Reading the YraA surface through nanobody substitutions

The patch of the putative cysteine protease YraA covered by this nanobody had two kinds of chemistry. On one side ran a largely polar loop with a proline and an alanine in it, offering hydrogen bonds from both side chains and backbone. Beside it lay a more hydrophobic area built from tryptophans and small aliphatic residues. Every structure described here was a computer model, and every outcome was predicted from those models, not measured.

The target sequence: MKILMVLTSHDQLGNTGKLTGFWLEEFAAPYYVFKDAGAEITLASPKGGQPPIDPKSDEPANQTEAMARFKGDPAAQKELANTVMLSDVKADGFDTVFYPGGHGPMWDLVNDRNSIALIESFYNAGKPVAAVCHAPGVLRKVTYQGQPLVKGKRVTGFANSEEEAVHLTEVVPFLVEDELKRLGGHYEKAGDWADFTIVDGRLITGQNPASSTSAAKELLKLLNA

The starting nanobody: QVKLQQSGGGLVQPGGSLRLSCAASESLDISTAMGWYRQAPGNQRELVATINFFRRTKYADSVKGRFTISRDNAKNTVYLQMNNLEPGDTAVYYCNLEISLDGGETENYWGQGTQVTVSS

Predicted starting complex, target first:
Amino acid sequence: MKILMVLTSHDQLGNTGKLTGFWLEEFAAPYYVFKDAGAEITLASPKGGQPPIDPKSDEPANQTEAMARFKGDPAAQKELANTVMLSDVKADGFDTVFYPGGHGPMWDLVNDRNSIALIESFYNAGKPVAAVCHAPGVLRKVTYQGQPLVKGKRVTGFANSEEEAVHLTEVVPFLVEDELKRLGGHYEKAGDWADFTIVDGRLITGQNPASSTSAAKELLKLLNA
Amino acid sequence: QVKLQQSGGGLVQPGGSLRLSCAASESLDISTAMGWYRQAPGNQRELVATINFFRRTKYADSVKGRFTISRDNAKNTVYLQMNNLEPGDTAVYYCNLEISLDGGETENYWGQGTQVTVSS
């Protein structure tokens, strides 16, 4: 199995003066689910090199078992420091693509022409696409057969109530829940911070960081089917 | 400065239950973890349970399966539900708020303490 993981290159949390990036657990948990299944993993980002980690994701309060494993894994750290440029990646080389979230994707990946075209290439080739947390927002400009990809699909993503709970409703460029609904997606959610993943055919979406492991496991099920 | 207002506690028979509450005076964010520690006479303060903003929990082995920590972020409040209490649970229980700061440092705030006594 050849799995592509796409991470944000964006580190500015709007005009707040604070840093952002990808949420570390949403990389680490899926990475080891895939690695432990024997997958070959390629990491990409719009600018290549080291994608910015949201500093809050690595705070003492937010540590996880997968993150601890990552911190003891120099090989994985080296791979993350040397992501390939997204413009150099094509769907033909991979069986699927996984998008970790965090707030960073909301400013770069959602509008990145290479990301949009890449997702369309995966989906047109019948290959699964997965995204968690804010990353389902990367689907907002993706089309399939002349319509928004998410139209008529069961989907989830970072809920409006979750964005309000972290006090960023007025900072993000758009609300993931509202945007998926606006595009005709059948948005569903569980309670805030619950592990919740939706599989609708080849599209897998997870609500928040707690969904990282389950989203990765559901993706593997599709690949092994 | 954040203040922690504890409530609950008291005297209970072995096998009984108590619920502790602790409210923070300010809004909490994703950089916070809350928890409960306890101190019996003549002993060091020990961890009982912690919970982060996203409700990920950790428990001391001595209380697993009997105690449940939860938090209500809208009320800035953490709870400790204590079931099947044993005499060894007798202690002063302290609420803790840990705030992650820039540079990997932390700031800790403590409640005033609540006595829990399990009579035999």

Residues are numbered sequentially along each chain, not by an antibody scheme. At the start, all three of the binder's recognition loops, CDR1 to CDR3, met the target loop from Glu59 to Thr64, and CDR2 also reached target Trp23 and Trp193. Each variant was made from the best design so far, called the parent, and compared with it.

The first substitution was Phe53→Tyr in CDR2, where the phenylalanine rested against target Ala165 and Trp193. The variant ranked lower than the parent and could not be placed reliably on the target. Tyrosine adds only a hydroxyl, so a polar tip may have been unwelcome among these nonpolar neighbors.

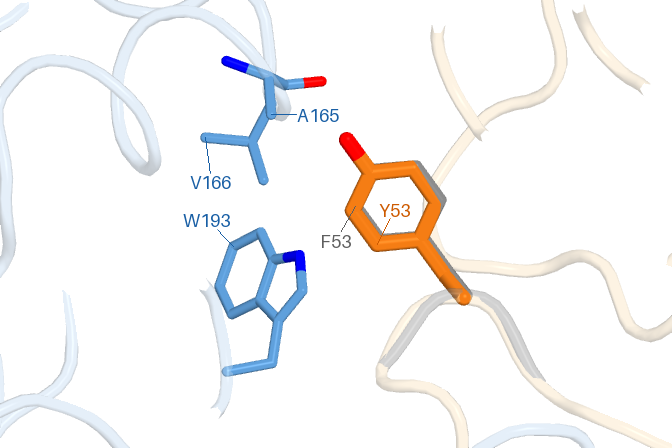
Phe53→Tyr overlaid on the parent's pose, with the old side chain in gray, the new one in orange, and target Ala165, Val166 and Trp193 in blue. Throughout, dashed lines are the polar contacts of just the one model drawn; the discussion ignores those that don't recur across predictions.

In CDR1, Ser31→Asp replaced a serine that hydrogen-bonded to target Lys56 and Glu59. Predicted binding was reduced, and the binder's position became uncertain. Aspartate could pair with the lysine, but its charge was probably repelled by the glutamate.

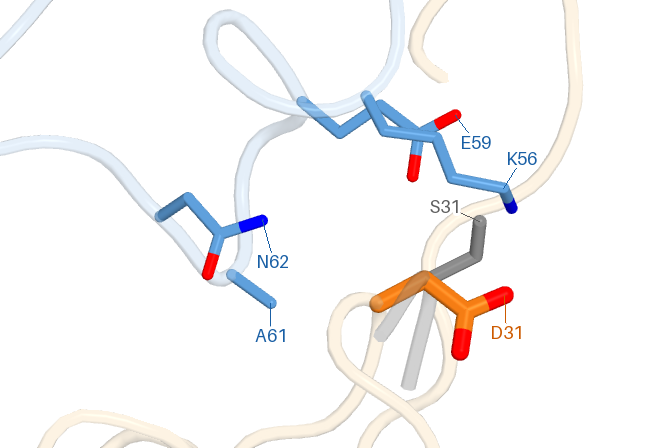
Ser31→Asp with target Lys56, Glu59, Ala61 and Asn62.

Asp102→Glu lengthened an acidic CDR3 side chain that had no consistent contact with the target. This variant scored above the parent and took its place. Glu102 found no regular partner either, although binder Ser100 now leaned on target Pro60. Any benefit was presumably indirect, and the contacts did not settle its cause.

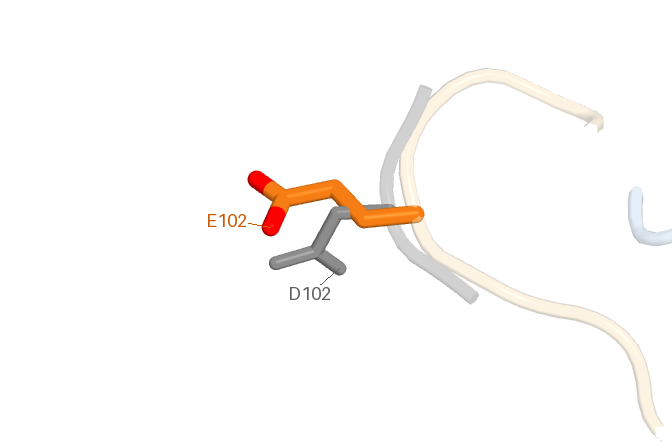
Asp102→Glu, with no target residue near enough to be drawn.

Phe54→Met changed a CDR2 residue whose ring lay against target Trp23, Asn62 and Trp193. The variant ranked far lower, and no dependable binding mode emerged. In this parent, a flexible chain apparently could not stand in for the rigid ring.

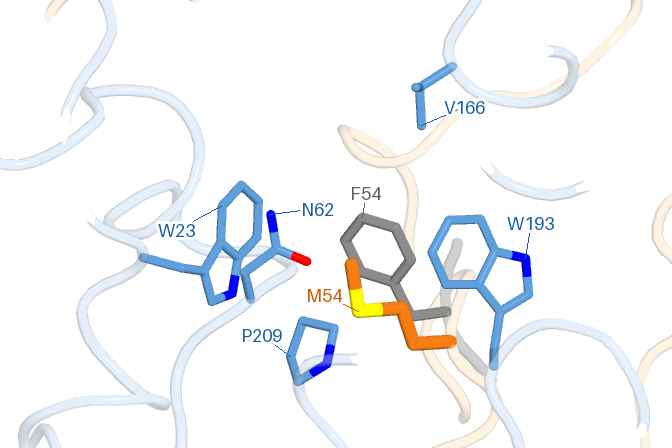
Phe54→Met among target Trp23, Asn62, Val166, Trp193 and Pro209.

Next came Ser100→Thr in CDR3. The serine sat against target Glu59 and Pro60 and hydrogen-bonded to the backbone of Ala61. Predicted binding was greatly reduced, leaving the complex poorly defined. Threonine keeps the hydroxyl, so its extra methyl group likely crowded a close fit against the target loop.

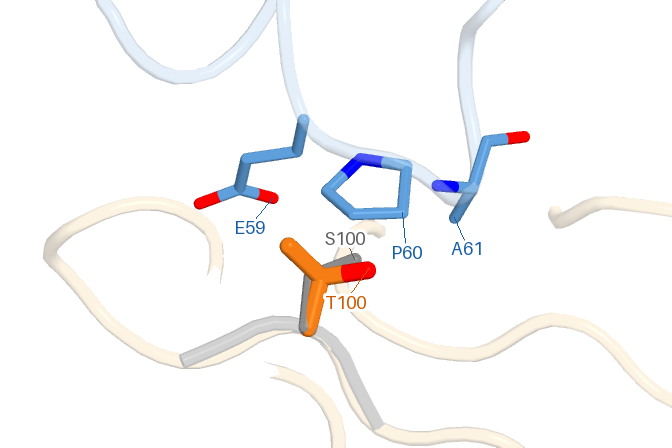
Ser100→Thr overlaid on the parent's pose, beside target Glu59, Pro60 and Ala61.

Ser100→Trp put a large ring at the same spot against the target loop. It scored far below the parent, again without a trustworthy placement. Tryptophan removes the hydroxyl and adds much more bulk, and together with threonine it suggested that there was little room here.

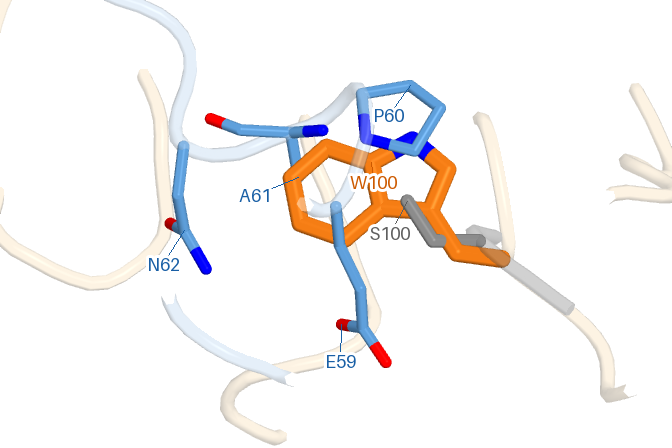
Ser100→Trp overlaid on the parent's pose, along target Glu59 to Asn62.

Ile30→Tyr altered a CDR1 residue that touched target Lys56 and Val166 while its backbone hydrogen-bonded to Asn62. The variant ranked far lower. Its contacts could not be read with confidence, but a long ring with a polar tip may have been too much for a space suited to a compact aliphatic group.

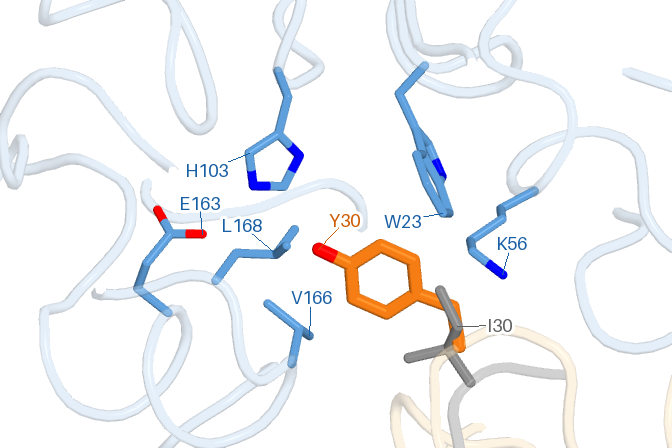
Ile30→Tyr with nearby target residues, including Trp23, Lys56 and Val166.

Thr32→Trp and Asn52→Met were made together. Thr32 in CDR1 only grazed target Ala61, whereas Asn52 in CDR2 hydrogen-bonded to target Asn62 and the Ala61 backbone. The pair scored far below the parent and gave no clear arrangement on the target. Methionine cannot reproduce the amide's hydrogen bonds, and tryptophan may have crowded the loop, so either could have been responsible.

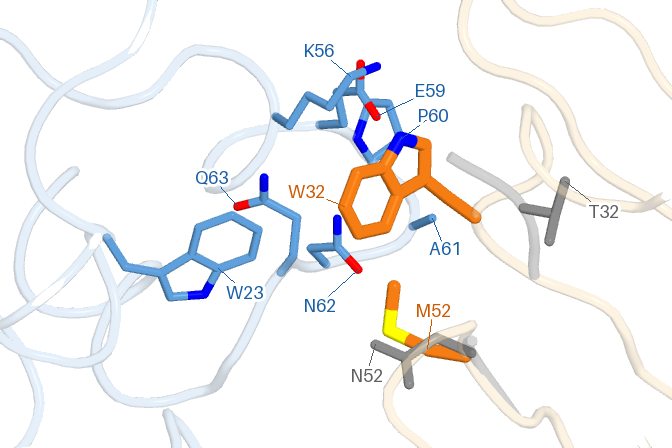
Thr32→Trp and Asn52→Met overlaid on the parent's pose, near target Trp23, Lys56 and Glu59 to Gln63.

Ser31→Arg returned to the serine bridging target Lys56 and Glu59. Predicted binding was sharply reduced, and the model of the complex was unreliable. Arginine is much longer, and its positive charge would have faced the lysine. Since aspartate had also ranked lower, either charge seemed likely to conflict with one of the serine's partners.

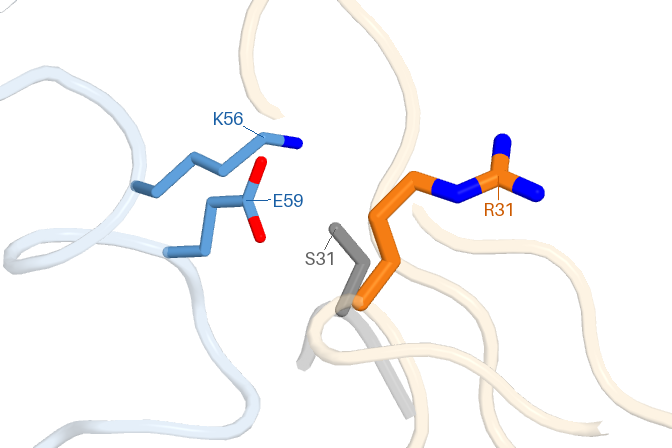
Ser31→Arg overlaid on the parent's pose, with target Lys56 and Glu59.

Glu98→Met replaced a CDR3 glutamate that only brushed target Pro60 and Ala61. The variant ranked higher and became the parent, keeping Glu102 as well. Met98 settled against both target residues. Proline and alanine side chains offer nothing to a carboxylate, so a nonpolar chain of similar length was probably the better match.

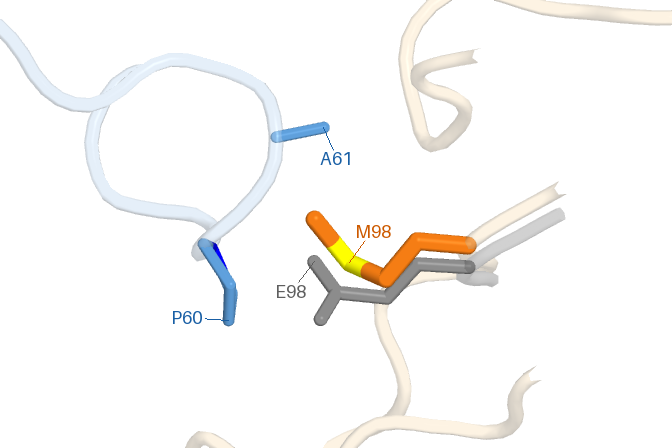
Glu98→Met next to target Pro60 and Ala61.

Another pair combined Asn52→Gln, at the asparagine bonded to target Ala61 and Asn62, with Gly104→Leu, at a CDR3 glycine in light contact with target Pro60. It scored far below the parent. Gln52 hydrogen-bonded to the backbones of target Ala61 and Gln63 but now merely rested against Asn62, which binder Phe54 no longer touched. Leu104 lay on target Pro60. The longer amide may have disturbed the fit around Asn62, though its effect could not be separated from the leucine's.

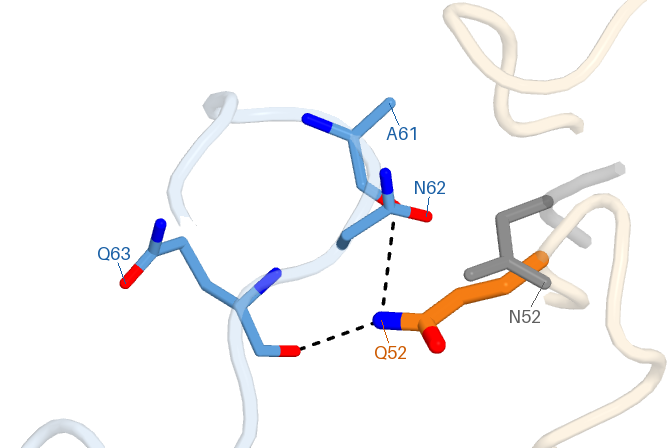
Asn52→Gln with target Ala61, Asn62 and Gln63.

Phe53→Asn put a small polar group in place of the ring, which in this parent contacted target Ala165. The variant ranked far lower and had no well-determined position on the target. Like the tyrosine result, this pointed to a preference for a wholly nonpolar side chain, with the loss of the ring perhaps adding to the cost.

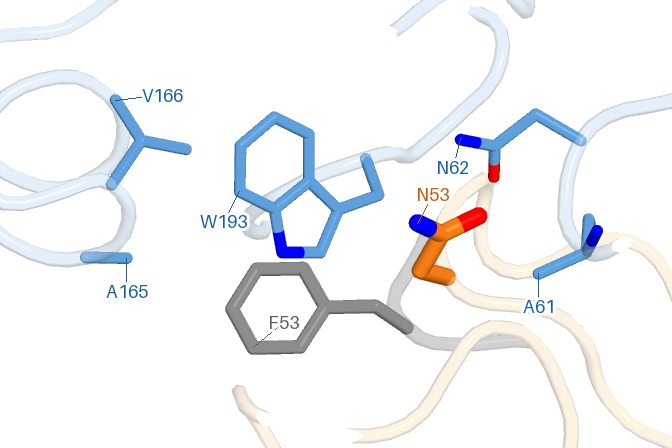
Phe53→Asn overlaid on the parent's pose, with target residues including Ala165, Val166 and Trp193.

Arg56→Pro removed a CDR2 arginine that lay along target Thr64. Predicted binding was greatly reduced. Pro56 made no lasting contact, binder Asn52 lost its hydrogen bonds to target Ala61 and Asn62, and binder Phe54 also left Asn62. New contacts did appear: binder Ile30 met target Trp23, binder Phe54 met target Pro209, and binder Arg55 formed a salt bridge with target Glu25. Proline restricts the backbone and may have reshaped CDR2 at the expense of more valuable bonds.

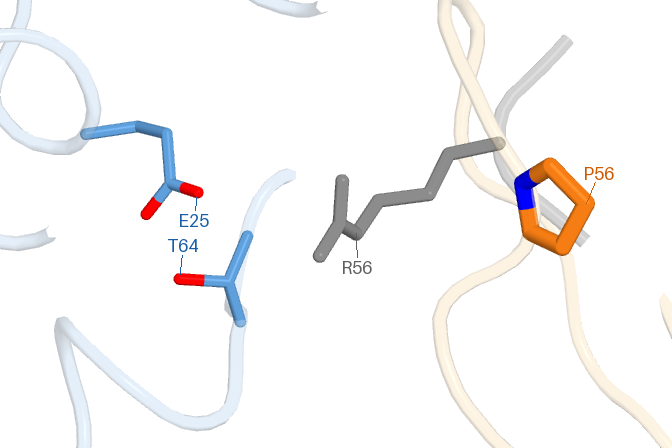
Arg56→Pro with target Glu25 and Thr64.

Phe54→His and Gly104→Arg changed both the ring against target Trp23, Asn62 and Trp193 and the glycine skimming target Pro60. The variant scored far below the parent, and the binder sat differently on the target. His54 touched target Thr64, while Arg104 lay against target Val166 and His167 and hydrogen-bonded to Lys56 and Ala165. A more polar ring may have loosened the hold on the tryptophans, or the arginine may have favored the new arrangement.

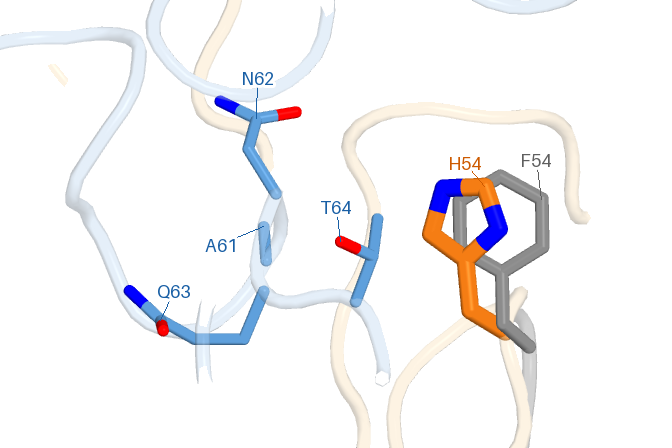
Phe54→His with the parent overlaid on the new pose, beside target Ala61 to Thr64.

Phe54→Met then reappeared at that same ring, accompanied by Thr57→Ala at a CDR2 position with no regular target contact. This variant ranked far higher, and both substitutions were carried forward. Met54 nestled among target Trp23, Trp193 and Pro209, while Ala57 stayed out of steady contact. Binder Ile30 also reached target Trp23, and binder Lys58 hydrogen-bonded to the backbone of target Gln63.

Methionine alone had ranked far lower, so its value evidently depended on context. The smaller residue at 57 may have let CDR2 adjust and fit the methionine into the hydrophobic area. However, the parent had also gained Met98 since the earlier attempt, so the reversal could not be credited to Ala57 alone.

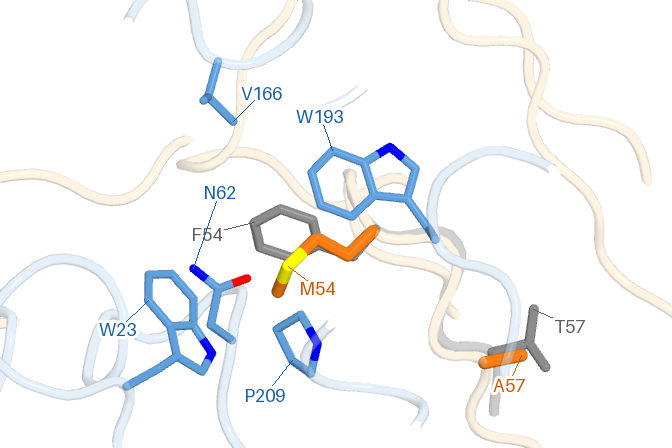
Phe54→Met and Thr57→Ala, with target residues including Trp23, Trp193 and Pro209.

Ser31→His placed a ring where the serine bonded to target Lys56 and Glu59. Predicted binding was much reduced. His31 kept the hydrogen bond to Glu59 but only leaned on Lys56. Binder Ile30 traded target Trp23 for Trp193, and binder Asn52 lost its bonds to target Ala61 and Asn62. The ring probably nudged the binder out of register, suggesting that size mattered here as well as charge.

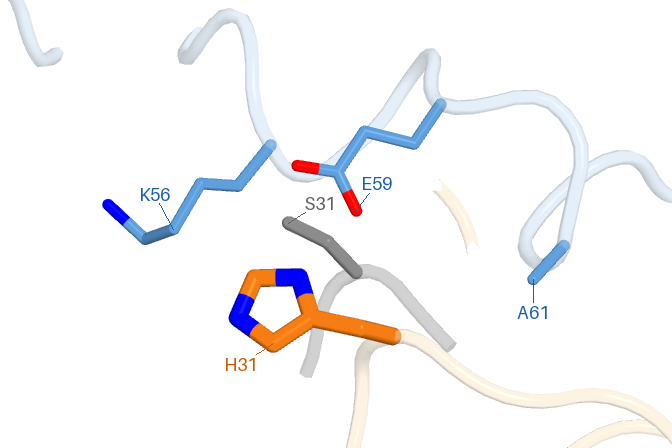
Ser31→His with target Lys56, Glu59 and Ala61.

Arg55→Leu replaced a CDR2 arginine that by now had only glancing contact with target Asp192 and Trp193. The variant scored above the parent and was kept. Leu55 pressed against Trp193, and a compact hydrophobic group on that ring plausibly contributed more than a long, loosely engaged charged one.

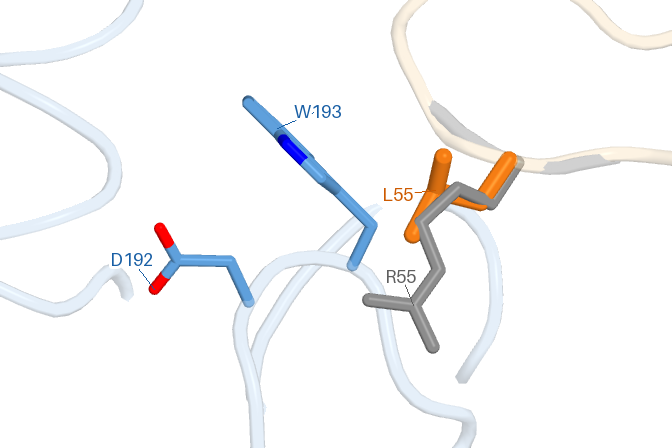
Arg55→Leu beside target Asp192 and Trp193.

That variant was the best design overall, carrying Phe54→Met, Arg55→Leu, Thr57→Ala, Glu98→Met and Asp102→Glu. It ranked far higher than the starting nanobody, and its interface was predicted with confidence.

The final sequence: QVKLQQSGGGLVQPGGSLRLSCAASESLDISTAMGWYRQAPGNQRELVATINFMLRAKYADSVKGRFTISRDNAKNTVYLQMNNLEPGDTAVYYCNLMISLEGGETENYWGQGTQVTVSS

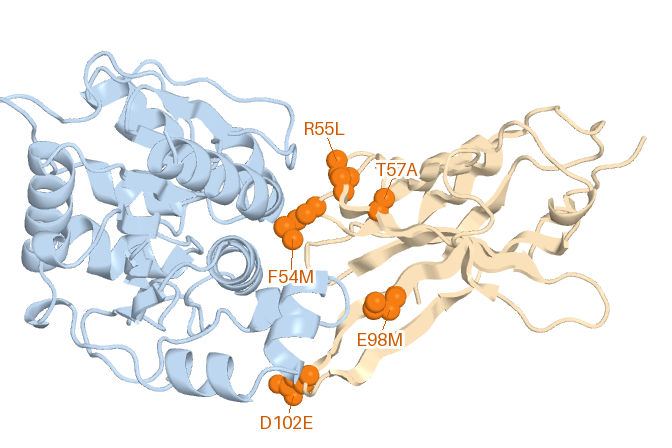
The whole final complex, with the target in pale blue, the binder in pale orange and the side chains that differ from the start as orange spheres.

Along the target's polar loop, the predictions favored small, neutral hydrogen-bonding groups: binder Ser31 between target Lys56 and Glu59, binder Asn52 at target Ala61 and Asn62, and binder Ser100 against the Ala61 backbone. Every replacement of these ranked lower, although Asn52 was only ever changed alongside another residue. Binder Arg56 and Lys58 completed this side, with the arginine lying on target Thr64 and forming a salt bridge to Glu25, and the lysine bonding to the target's Gln63 backbone.

Where the target was nonpolar, the predictions favored nonpolar partners. Binder Ile30, Phe53, Met54 and Leu55 covered the area around target Trp23, Ala165, Trp193 and Pro209, with Met54 favored only in a design that also held Ala57 and Met98. Met98 itself covered target Pro60 and Ala61. At binder positions 55 and 98, predicted binding improved when a weakly engaged charged residue became hydrophobic. The changes to avoid were charge or bulk at 31, added bulk at 100, polar groups at 53, tyrosine at 30 and proline at 56.